# A nanobody against a DUF4443 domain protein from Thermoplasmata

The nanobody covered a largely hydrophobic surface on the DUF4443 domain-containing protein from Thermoplasmata. A strand ran through this site, with a helix and two loops around it, each loop offering an aromatic side chain.

Target sequence: MLILDRDVLPTNSSYTDADVAYVLIYLNSRSHVSRSELSNYLCIGEGSFRGLLSIMVDAGLVGIHRKGIYMMENGRKMYLKMGIRPVDIDIGFTLGTYNQGIKVFAAAGKIGDGMEQVKVSTAYGGVGCTTWVMKNDQIHMPPHWEFSRSNVDASEKIMDEADMHNGDVFLMCGAESPRAARVAAMMVALDLVG

Starting nanobody: QVQLQESGGGLVQAGGSLRLSCAASGNTSRIYIMGWYRQAPGKEREFVAAISRGGDTDYADSVKGRFTISRDNAKNTVYLQMNSLKPEDTAVYYCASLFTGYWGQGTQVTVSS

This is the structural model for those sequences.
Amino acid sequence: MLILDRDVLPTNSSYTDADVAYVLIYLNSRSHVSRSELSNYLCIGEGSFRGLLSIMVDAGLVGIHRKGIYMMENGRKMYLKMGIRPVDIDIGFTLGTYNQGIKVFAAAGKIGDGMEQVKVSTAYGGVGCTTWVMKNDQIHMPPHWEFSRSNVDASEKIMDEADMHNGDVFLMCGAESPRAARVAAMMVALDLVG
Amino acid sequence: QVQLQESGGGLVQAGGSLRLSCAASGNTSRIYIMGWYRQAPGKEREFVAAISRGGDTDYADSVKGRFTISRDNAKNTVYLQMNSLKPEDTAVYYCASLFTGYWGQGTQVTVSS
């Protein structure tokens, strides 16, 4: 978990550490971003976004300027430590009406048979989580499946579009709304990076 | 919604064979990989075998050469042929749609010496 403690969140808050991660990722390539642009990107209401923003400011992750919201040094350090990149790849194997792909840097050693990823996804509104691992220059599915052998086109798309290197993980979570897919995928990724 | 139902478990002597079946029903259009896990008393659930819709298979090292997984796509059913059974194969066997939250209720396999 990044910074949000369930004991300190508002009872009916609509945001999680997934949203913290998405804000940092979104700001990484941008200098200043308006409140409305970020709230639209997260797909949460303005009131919920103000609550999230207040927490992130108090934690020193982001700052507010008349030109918009920007990432501060501690936010950049957290971003770099995460090693998480959302990636939309059209490869089939989708589990829901809406799906979110995420690359997780160097996390292959934390993957067992893929069941923990499914458990985390479903706890956050997903309908499952397909897990791929880059090993020996090939894409595998846990526990032992060399996916590349019979799924060449999908494997090449994953390798290229997610910029996969040996040890990297690619996740895809499905859900019945776009926001649920995004939240589930990010929470699985955050669980992996610890 | 997907429902998974196992059948074919039972009691068998060591060296014997059993065939498990798992029928999937409901919205099966996004079930790409089905497989089997097992859990012995006091142990964690472990992977046994899986098969993709296209017929690719994977097996745990402990069952390679003795177990064969197969699939009938028309019936949405997966089979586990278990040969040369050993007492250590004794467990509740669960069917699963891999990477989803769908599980069967389990079927008991007991291998006596």
């Amino acid at each position: 978990m990044l910074i949000l403690d369930r004991d300190v969140l508002p009872t009916n808050s609509s945001y999680t550490d997934a949203d913290v991660a998405y804000v940092l990722i979104y700001l990484n390539s941008r200098s200043h971003v308006s409140r409305s642009e970020l709230s639209n990107y997260l797909c949460i209401g303005e009131g919920s976004f103000r609550g999230l923003l207040s927490i992130m400011v108090d934690a020193g992750l982001v700052g507010i300027h008349r030109k918009g919201i920007y990432m501060m040094e501690n936010g950049r350090k957290m971003y770099l430590k995460m090693g998480i990149r959302p990636v939309d790849i059209d490869i089939g194997f989708t589990l829901g009406t809406y799906n979110q792909g995420i690359k997780v840097f160097a996390a292959a050693g934390k993957i067992g048979d893929g069941m923990e990823q499914v458990k985390v996804s479903t706890a956050y509104g997903g309908v499952g989580c397909t897990t791929w691992v880059m090993k020996n220059d090939q894409i595998h599915m846990p526990p032992h499946w060399e996916f590349s052998r019979s799924n060449v086109d999908a494997s090449e798309k994953i390798m290229d579009e997610a910029d996969m290197h040996n040890g990297d993980v690619f996740l895809m979570c499905g859900a019945e709304s776009p926001r649920a897919a995004r939240v589930a995928a990010m929470m699985v990724a955050l669980d992996l990076v610890g | 919604q997907v429902q998974l139902q196992e059948s074919g478990g039972g009691l068998v002597q060591a060296g014997g064979s059993l065939r498990l079946s798992c029928a999937a029903s409901g919205n099966t259009s996004r079930i790409y990989i089905m497989g089997w896990y097992r859990q012995a008393p006091g142990k964690e659930r472990e992977f046994v075998a899986a098969i993709s819709r296209g017929g690719d298979t994977d097996y745990a090292d402990s069952v390679k050469g003795r177990f064969t997984i197969s699939r009938d796509n028309a019936k949405n059913t997966v089979y586990l042929q278990m040969n040369s059974l050993k007492p250590e194969d004794t467990a509740v066997y669960y069917c699963a749609s891999l990477f989803t939250g769908y599980w069967g209720q389990g079927t008991q396999v007991t291998v006596s010496s």

Residues are numbered sequentially along each chain, not by an antibody convention. None of these binders was made or assayed, and all structures and binding effects are predictions.

At the start, the binder's CDR1 lay against the target's Phe93–Gly96 loop and reached Met141 and Trp145, while CDR2 gathered around the target's His144 and Trp145. CDR3 met the strand at the target's Cys129, and the framework touched the target's Met115 and Pro143. A script chose the edits, applying each pair to the incumbent, the best design up to that point. Edited positions always belong to the binder.

## The Cys129 strand and the Phe93 loop

Design 1 combined Y32S and F99W. Tyr32 had rested on the target's Phe93. Phe99 had lain against the target's Cys129, Thr130, Met141 and Pro142, with a main-chain hydrogen bond to Cys129. The calculation strongly disfavored the pair. No reliable binding mode emerged, so lost aromatic contact at 32 and crowding at 99 remained only possible explanations.

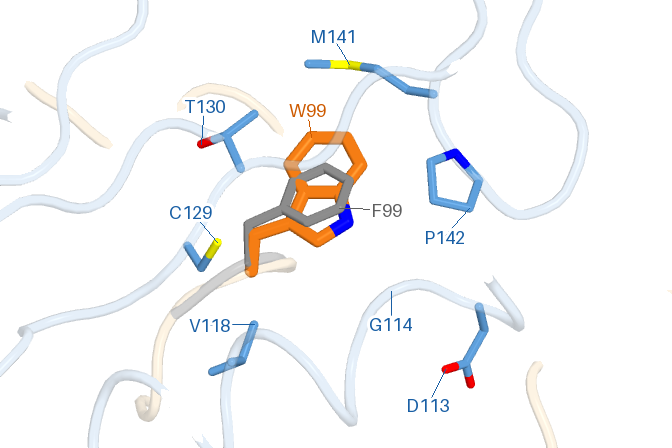
F99W near the target's Cys129, Thr130, Met141 and Pro142, with the old side chain in gray, the new one in orange and target residues in blue. Each close-up shows one of several predicted models, with close polar atoms joined by dashes; the description keeps to bonds found in a majority of the models.

Design 2 made F99I and G101V, replacing the same ring at the strand and a glycine that grazed the target's Val118 and Val127. It was heavily disfavored, and the binder could not be placed with confidence. Two new β-branched residues so close together may have restricted the CDR3 backbone.

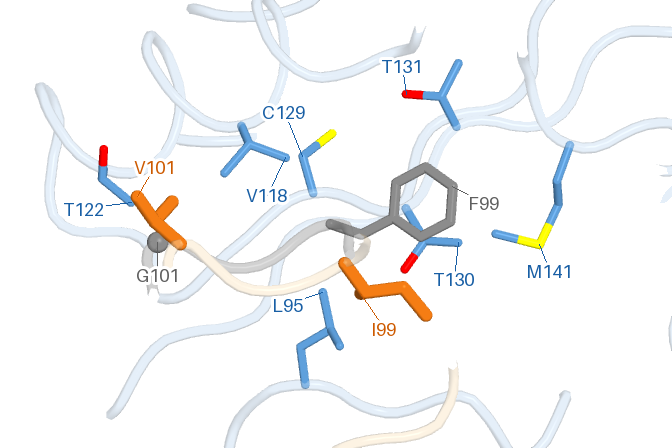
F99I and G101V with the target's Val118, Thr122, Cys129 and Thr130.

In design 3, Y32M and T100V changed the residues touching the target's Phe93 and Leu95, respectively. This was disfavored by the calculation. Both replacements kept those partners, but the binder shifted, gaining contacts around the target's Pro143 and Trp145 while its Arg30 lost a hydrogen bond to the Gly96 backbone. Staying hydrophobic was apparently not enough to preserve the fit.

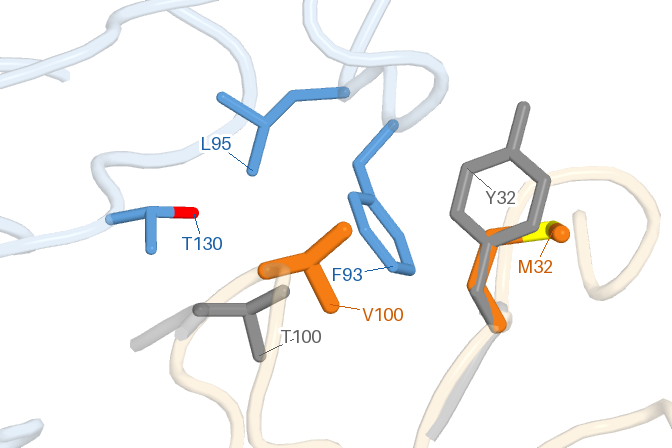
T100V and Y32M beside the target's Phe93 and Leu95, with the old binder laid onto the new pose.

Design 4 paired D58E with F99E. Asp58 had touched the target's His144 and Trp145 and hydrogen-bonded to the His144 backbone, while Phe99 sat at the strand. The calculation disfavored the result. Glu58 kept only Trp145, suggesting that the longer acid overreached. Glu99 retained the main-chain bond to Cys129 but traded the ring's other contacts for the target's Leu95.

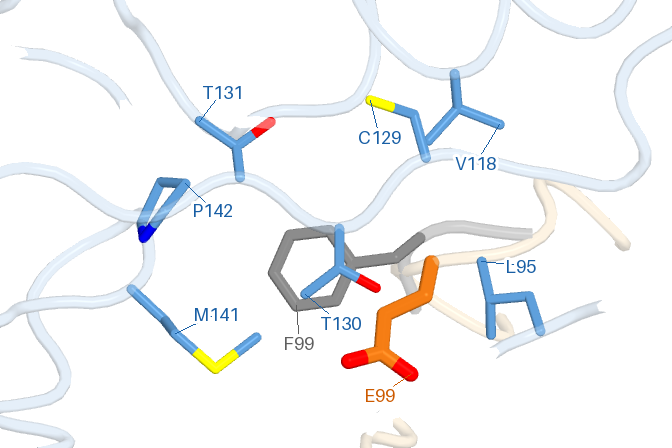
F99E among the target's Leu95, Cys129, Thr130 and Met141.

Design 5 introduced L98I and F99D. Leu98 had no consistent partner, whereas Phe99 reached the target's Met141 and Pro142 as well as the strand. The design was strongly disfavored and yielded no dependable complex. A short carboxylate may have been costly to bury there, though the effect of Ile98 could not be separated.

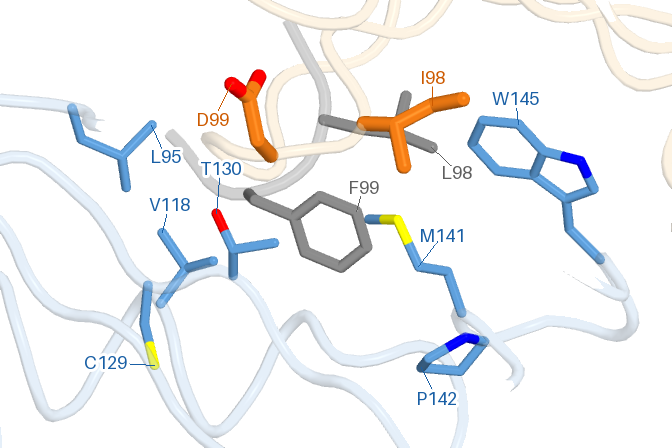
F99D and L98I near the target's Cys129, Met141, Pro142 and Trp145.

## Between Phe93 and Trp145

Design 6 carried I33F and S52A. Ile33 had leaned on the target's Met141 and Trp145, and Ser52 on Trp145. The calculation favored this design, which became the incumbent. Phe33 kept both partners and added the target's Phe93, while Ala52 stayed on Trp145. The binder's Tyr32 gained Leu95 and a hydrogen bond to the Thr94 backbone, although its Arg30 lost the bond to Gly96. A ring spanning both target loops and a less polar neighbor for Trp145 could each have helped.

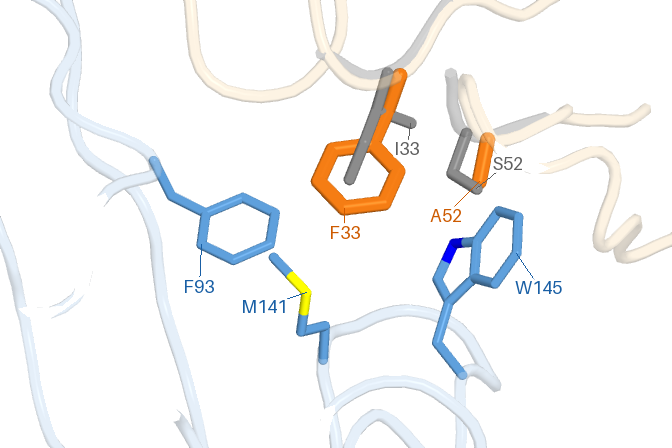
I33F and S52A against the target's Phe93, Met141 and Trp145.

Design 7 added Y32E and L98F. Tyr32 by then touched the target's Phe93 and Leu95 and bonded to Thr94, while Leu98 only brushed Trp145. The pair was disfavored. Glu32 held Phe93 alone, Phe98 merely skimmed the target's Pro143, and the binder's Thr100 lost Leu95. An acid was probably a poor substitute for a ring on this nonpolar loop.

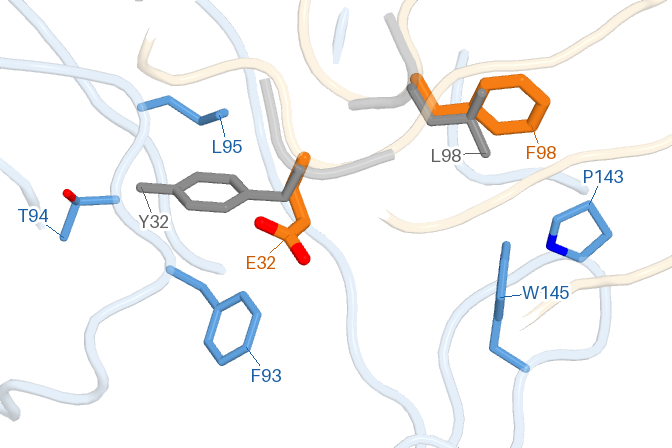
Y32E and L98F with the target's Phe93, Thr94, Leu95 and Pro143.

Design 8 made Y32F and T100F, removing the hydroxyl from that tyrosine and enlarging the threonine that lay on the target's Leu95. The calculation preferred the incumbent. Phe100 reached the target's Val127 as well as Leu95, but Phe32 kept only Phe93, and the binder's Asp58 lost a hydrogen bond to His144. The added nonpolar contact seemingly did not repay these losses.

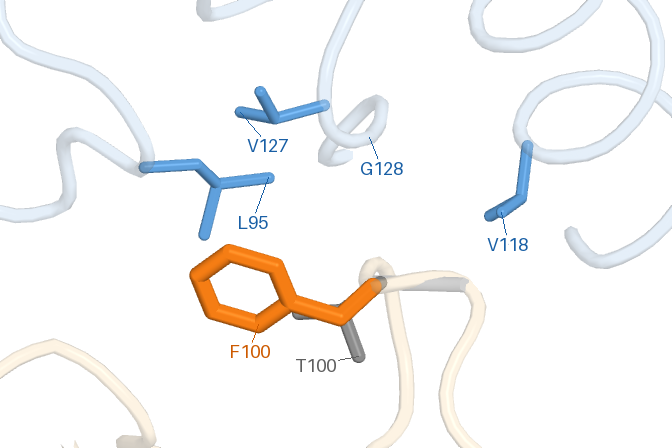
T100F beside the target's Leu95, Val118 and Val127.

## The strand and its neighboring helix

Design 9 combined F99G and G101V. In the incumbent, Phe99 bonded to the target's Cys129 backbone and touched Thr130, Met141 and Pro142, while Gly101 lay lightly by Val118 and Val127. This design was favored by the calculation and took over as the incumbent. Gly99 kept the main-chain bond, and Val101 met the target's Thr122 on the helix. The binder's Tyr32 gained Thr94, Phe33 gained Phe147, and Asp58 gained a bond to the Trp145 backbone.

Removing the ring may have let the binder settle more closely. Val101 had also appeared in design 2, so its value probably depended on context, but the two designs differed at 33 and 52 as well as at 99.

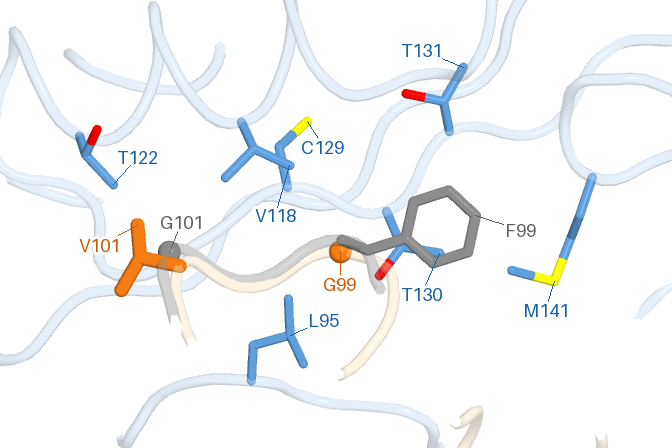
F99G and G101V with the target's Val118, Thr122, Cys129 and Thr130.

## The two aromatic loops

Design 10 brought Y32R and I51F. Tyr32 had covered the target's Phe93 through Leu95 and bonded to Thr94, whereas Ile51 had only marginal contact with Trp145. The calculation disfavored it by a wide margin and found no trustworthy placement. Charge on the nonpolar loop or extra bulk at the base of CDR2 could have been responsible.

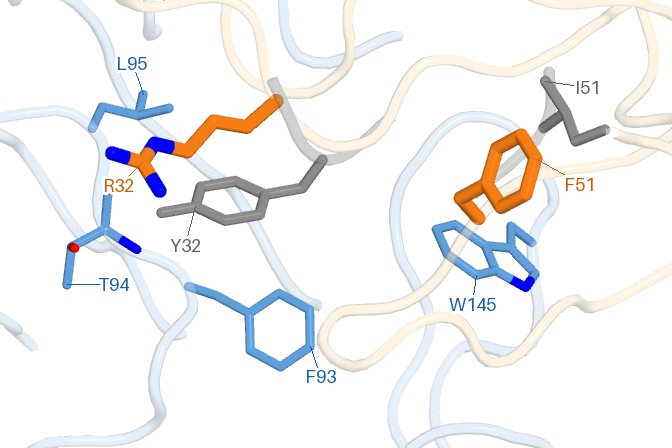
Y32R and I51F near the target's Phe93, Thr94, Leu95 and Trp145.

Design 11 made T57I and D58Y. Thr57 had grazed the target's Trp145 and Arg149. Asp58 had rested on Trp145 and hydrogen-bonded to both its backbone and His144. These edits were strongly disfavored. Ile57 found no lasting partner, Tyr58 touched Trp145 without either bond, and the binder's Asp56 lost its contact with that ring. The compact carboxylate seemed to supply polar contacts that tyrosine could not reproduce.

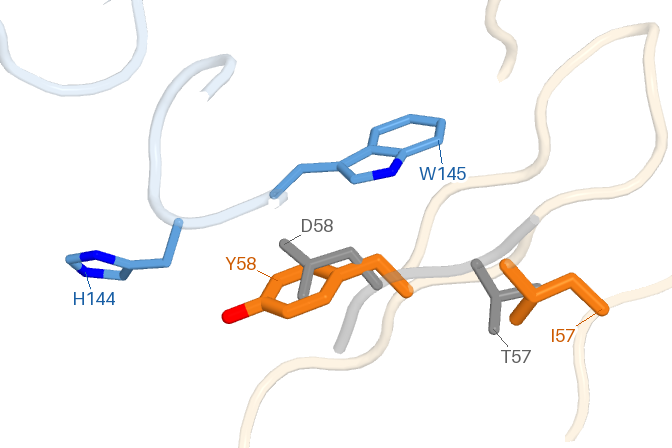
D58Y and T57I beside the target's His144 and Trp145.

Design 12 paired D58Y with I51M, replacing the same hydrogen-bonding aspartate and the isoleucine at the fringe of the target's Trp145. The calculation came down heavily against it. Met51 made no stable contact, and Tyr58 again lacked both bonds. A similar loss with a different partner edit pointed to D58Y as the likely cause.

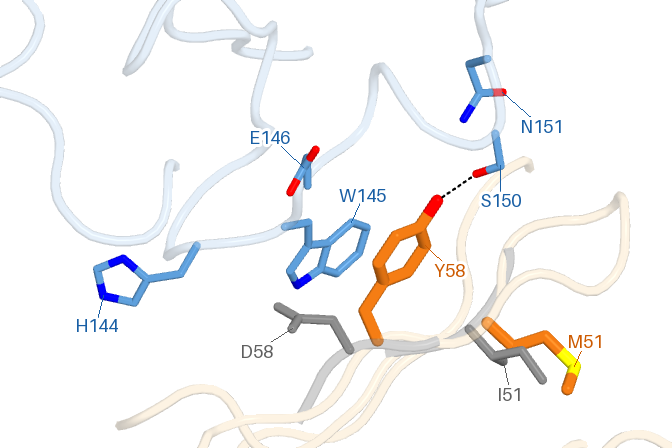
D58Y and I51M near the target's His144, Trp145 and Ser150.

In design 13, Y32F and T100W altered the tyrosine bonded to the target's Thr94 and the threonine on Leu95. This combination was disfavored. Phe32 kept Phe93 and Thr94 but lost Leu95 and the hydrogen bond, while Trp100 left Leu95 and only brushed the target's Met115. The binder moved, parting its Phe33 from Met141 and its Ala52 from Trp145. The indole may have been too large for the original arrangement.

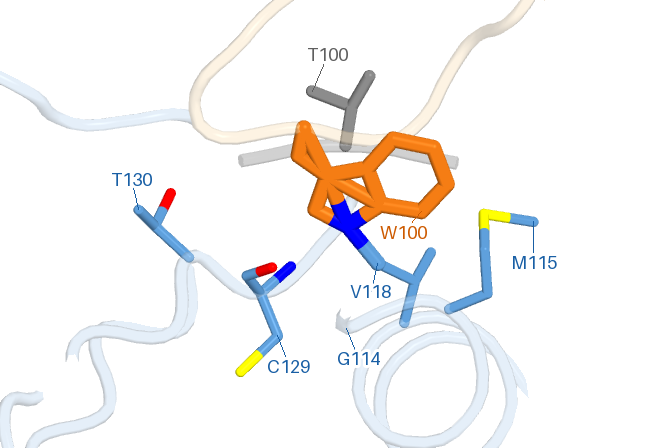
T100W near the target's Met115, Val118 and Cys129, with the old binder laid onto the new pose.

Design 14 introduced I51F and A52W where Ile51 had skimmed the target's Trp145 and Ala52 had sat against it. It was sharply disfavored by the calculation. Phe51 had no regular partner, while Trp52 touched the target's Trp145, Ser150 and Asn151. The binder shifted, its Tyr32 losing Leu95 and its Asp56 losing Trp145. The added bulk probably displaced a close fit.

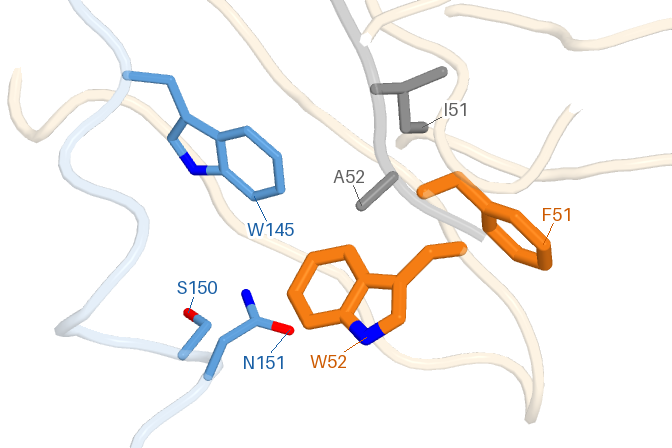
A52W and I51F beside the target's Trp145, Ser150 and Asn151.

## CDR1 and CDR3 around Thr130

Design 15 combined Y32F and G99E. Tyr32 had spanned the target's Phe93 through Leu95, and Gly99 had made only its main-chain bond to Cys129. The calculation strongly disfavored the design. Glu99 kept that bond, touched the target's Leu95 and Thr130, and hydrogen-bonded to Thr130, while Phe32 retained only Phe93. The new bond may not have covered the costs of burying a charge and loosening CDR1.

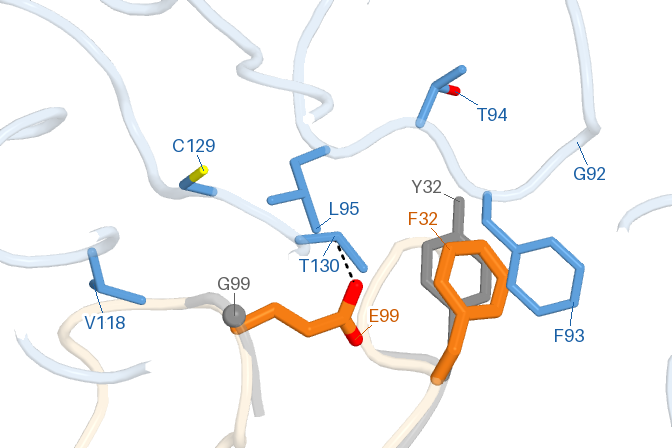
G99E and Y32F with the target's Phe93, Thr94, Leu95 and Thr130.

Design 16 made F33I and G99Q, changing the ring that touched the target's Phe93, Met141, Trp145 and Phe147 and the glycine bonded to Cys129. It was disfavored relative to the incumbent. Ile33 kept only Met141 and Trp145. Gln99 preserved the main-chain bond, touched Leu95 and bonded to Thr130, but the binder's Tyr32 lost its packing against Thr94, and Asp58 its bond to the Trp145 backbone. Those contacts had arrived with Gly99, consistent with a side chain here hindering close approach, although F33I could also explain their loss.

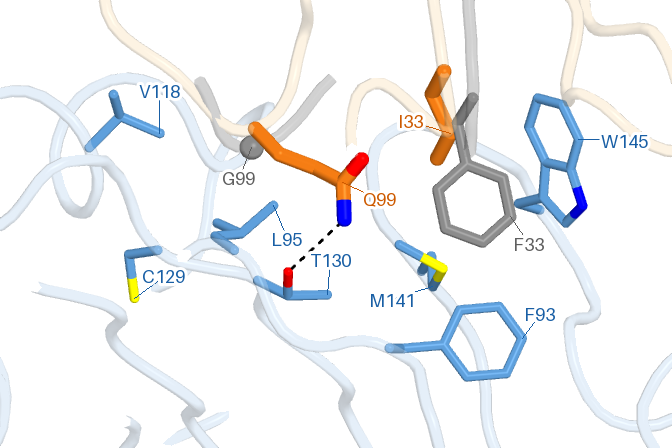
G99Q and F33I among the target's Phe93, Leu95, Thr130, Met141 and Trp145.

## The whole interface

Design 9 was the best overall, carrying I33F, S52A, F99G and G101V. The calculation strongly favored it over the start, with moderate confidence in its predicted interface.

Final nanobody: QVQLQESGGGLVQAGGSLRLSCAASGNTSRIYFMGWYRQAPGKEREFVAAIARGGDTDYADSVKGRFTISRDNAKNTVYLQMNSLKPEDTAVYYCASLGTVYWGQGTQVTVSS

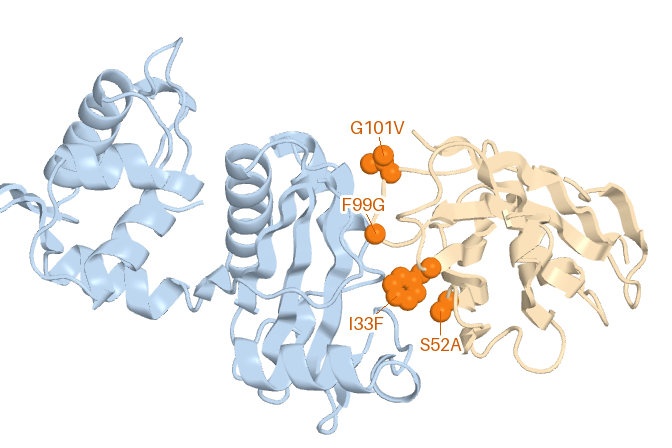
The final complex, with the target in pale blue, the binder in pale orange and side chains that differ from the start as orange spheres.

The predictions favored a binder that held both aromatic loops. Phe33 bridged them, touching the target's Phe93, Met141, Trp145 and Phe147, while Tyr32 supplied a ring against Phe93 through Leu95 and a hydrogen bond to Thr94. Around the target's Trp145, the preferred arrangement was a small Ala52 with short acids at 56 and 58, bonding to Ser150, His144 and Trp145 itself.

At the strand, the favored CDR3 used Gly99 for a main-chain bond to the target's Cys129, with compact Thr100 on Leu95 and Val101 on Thr122. The unedited framework contributed Phe47 on the target's Pro143, Trp103 on Met115 and a salt bridge from Arg45 to Asp113.

Because edits came in pairs, the preferences at single positions remained inferences. On that footing, the predictions argued against replacing Tyr32 or Asp58, placing large aromatics at 51, 52 or 100, and putting an acid at 99.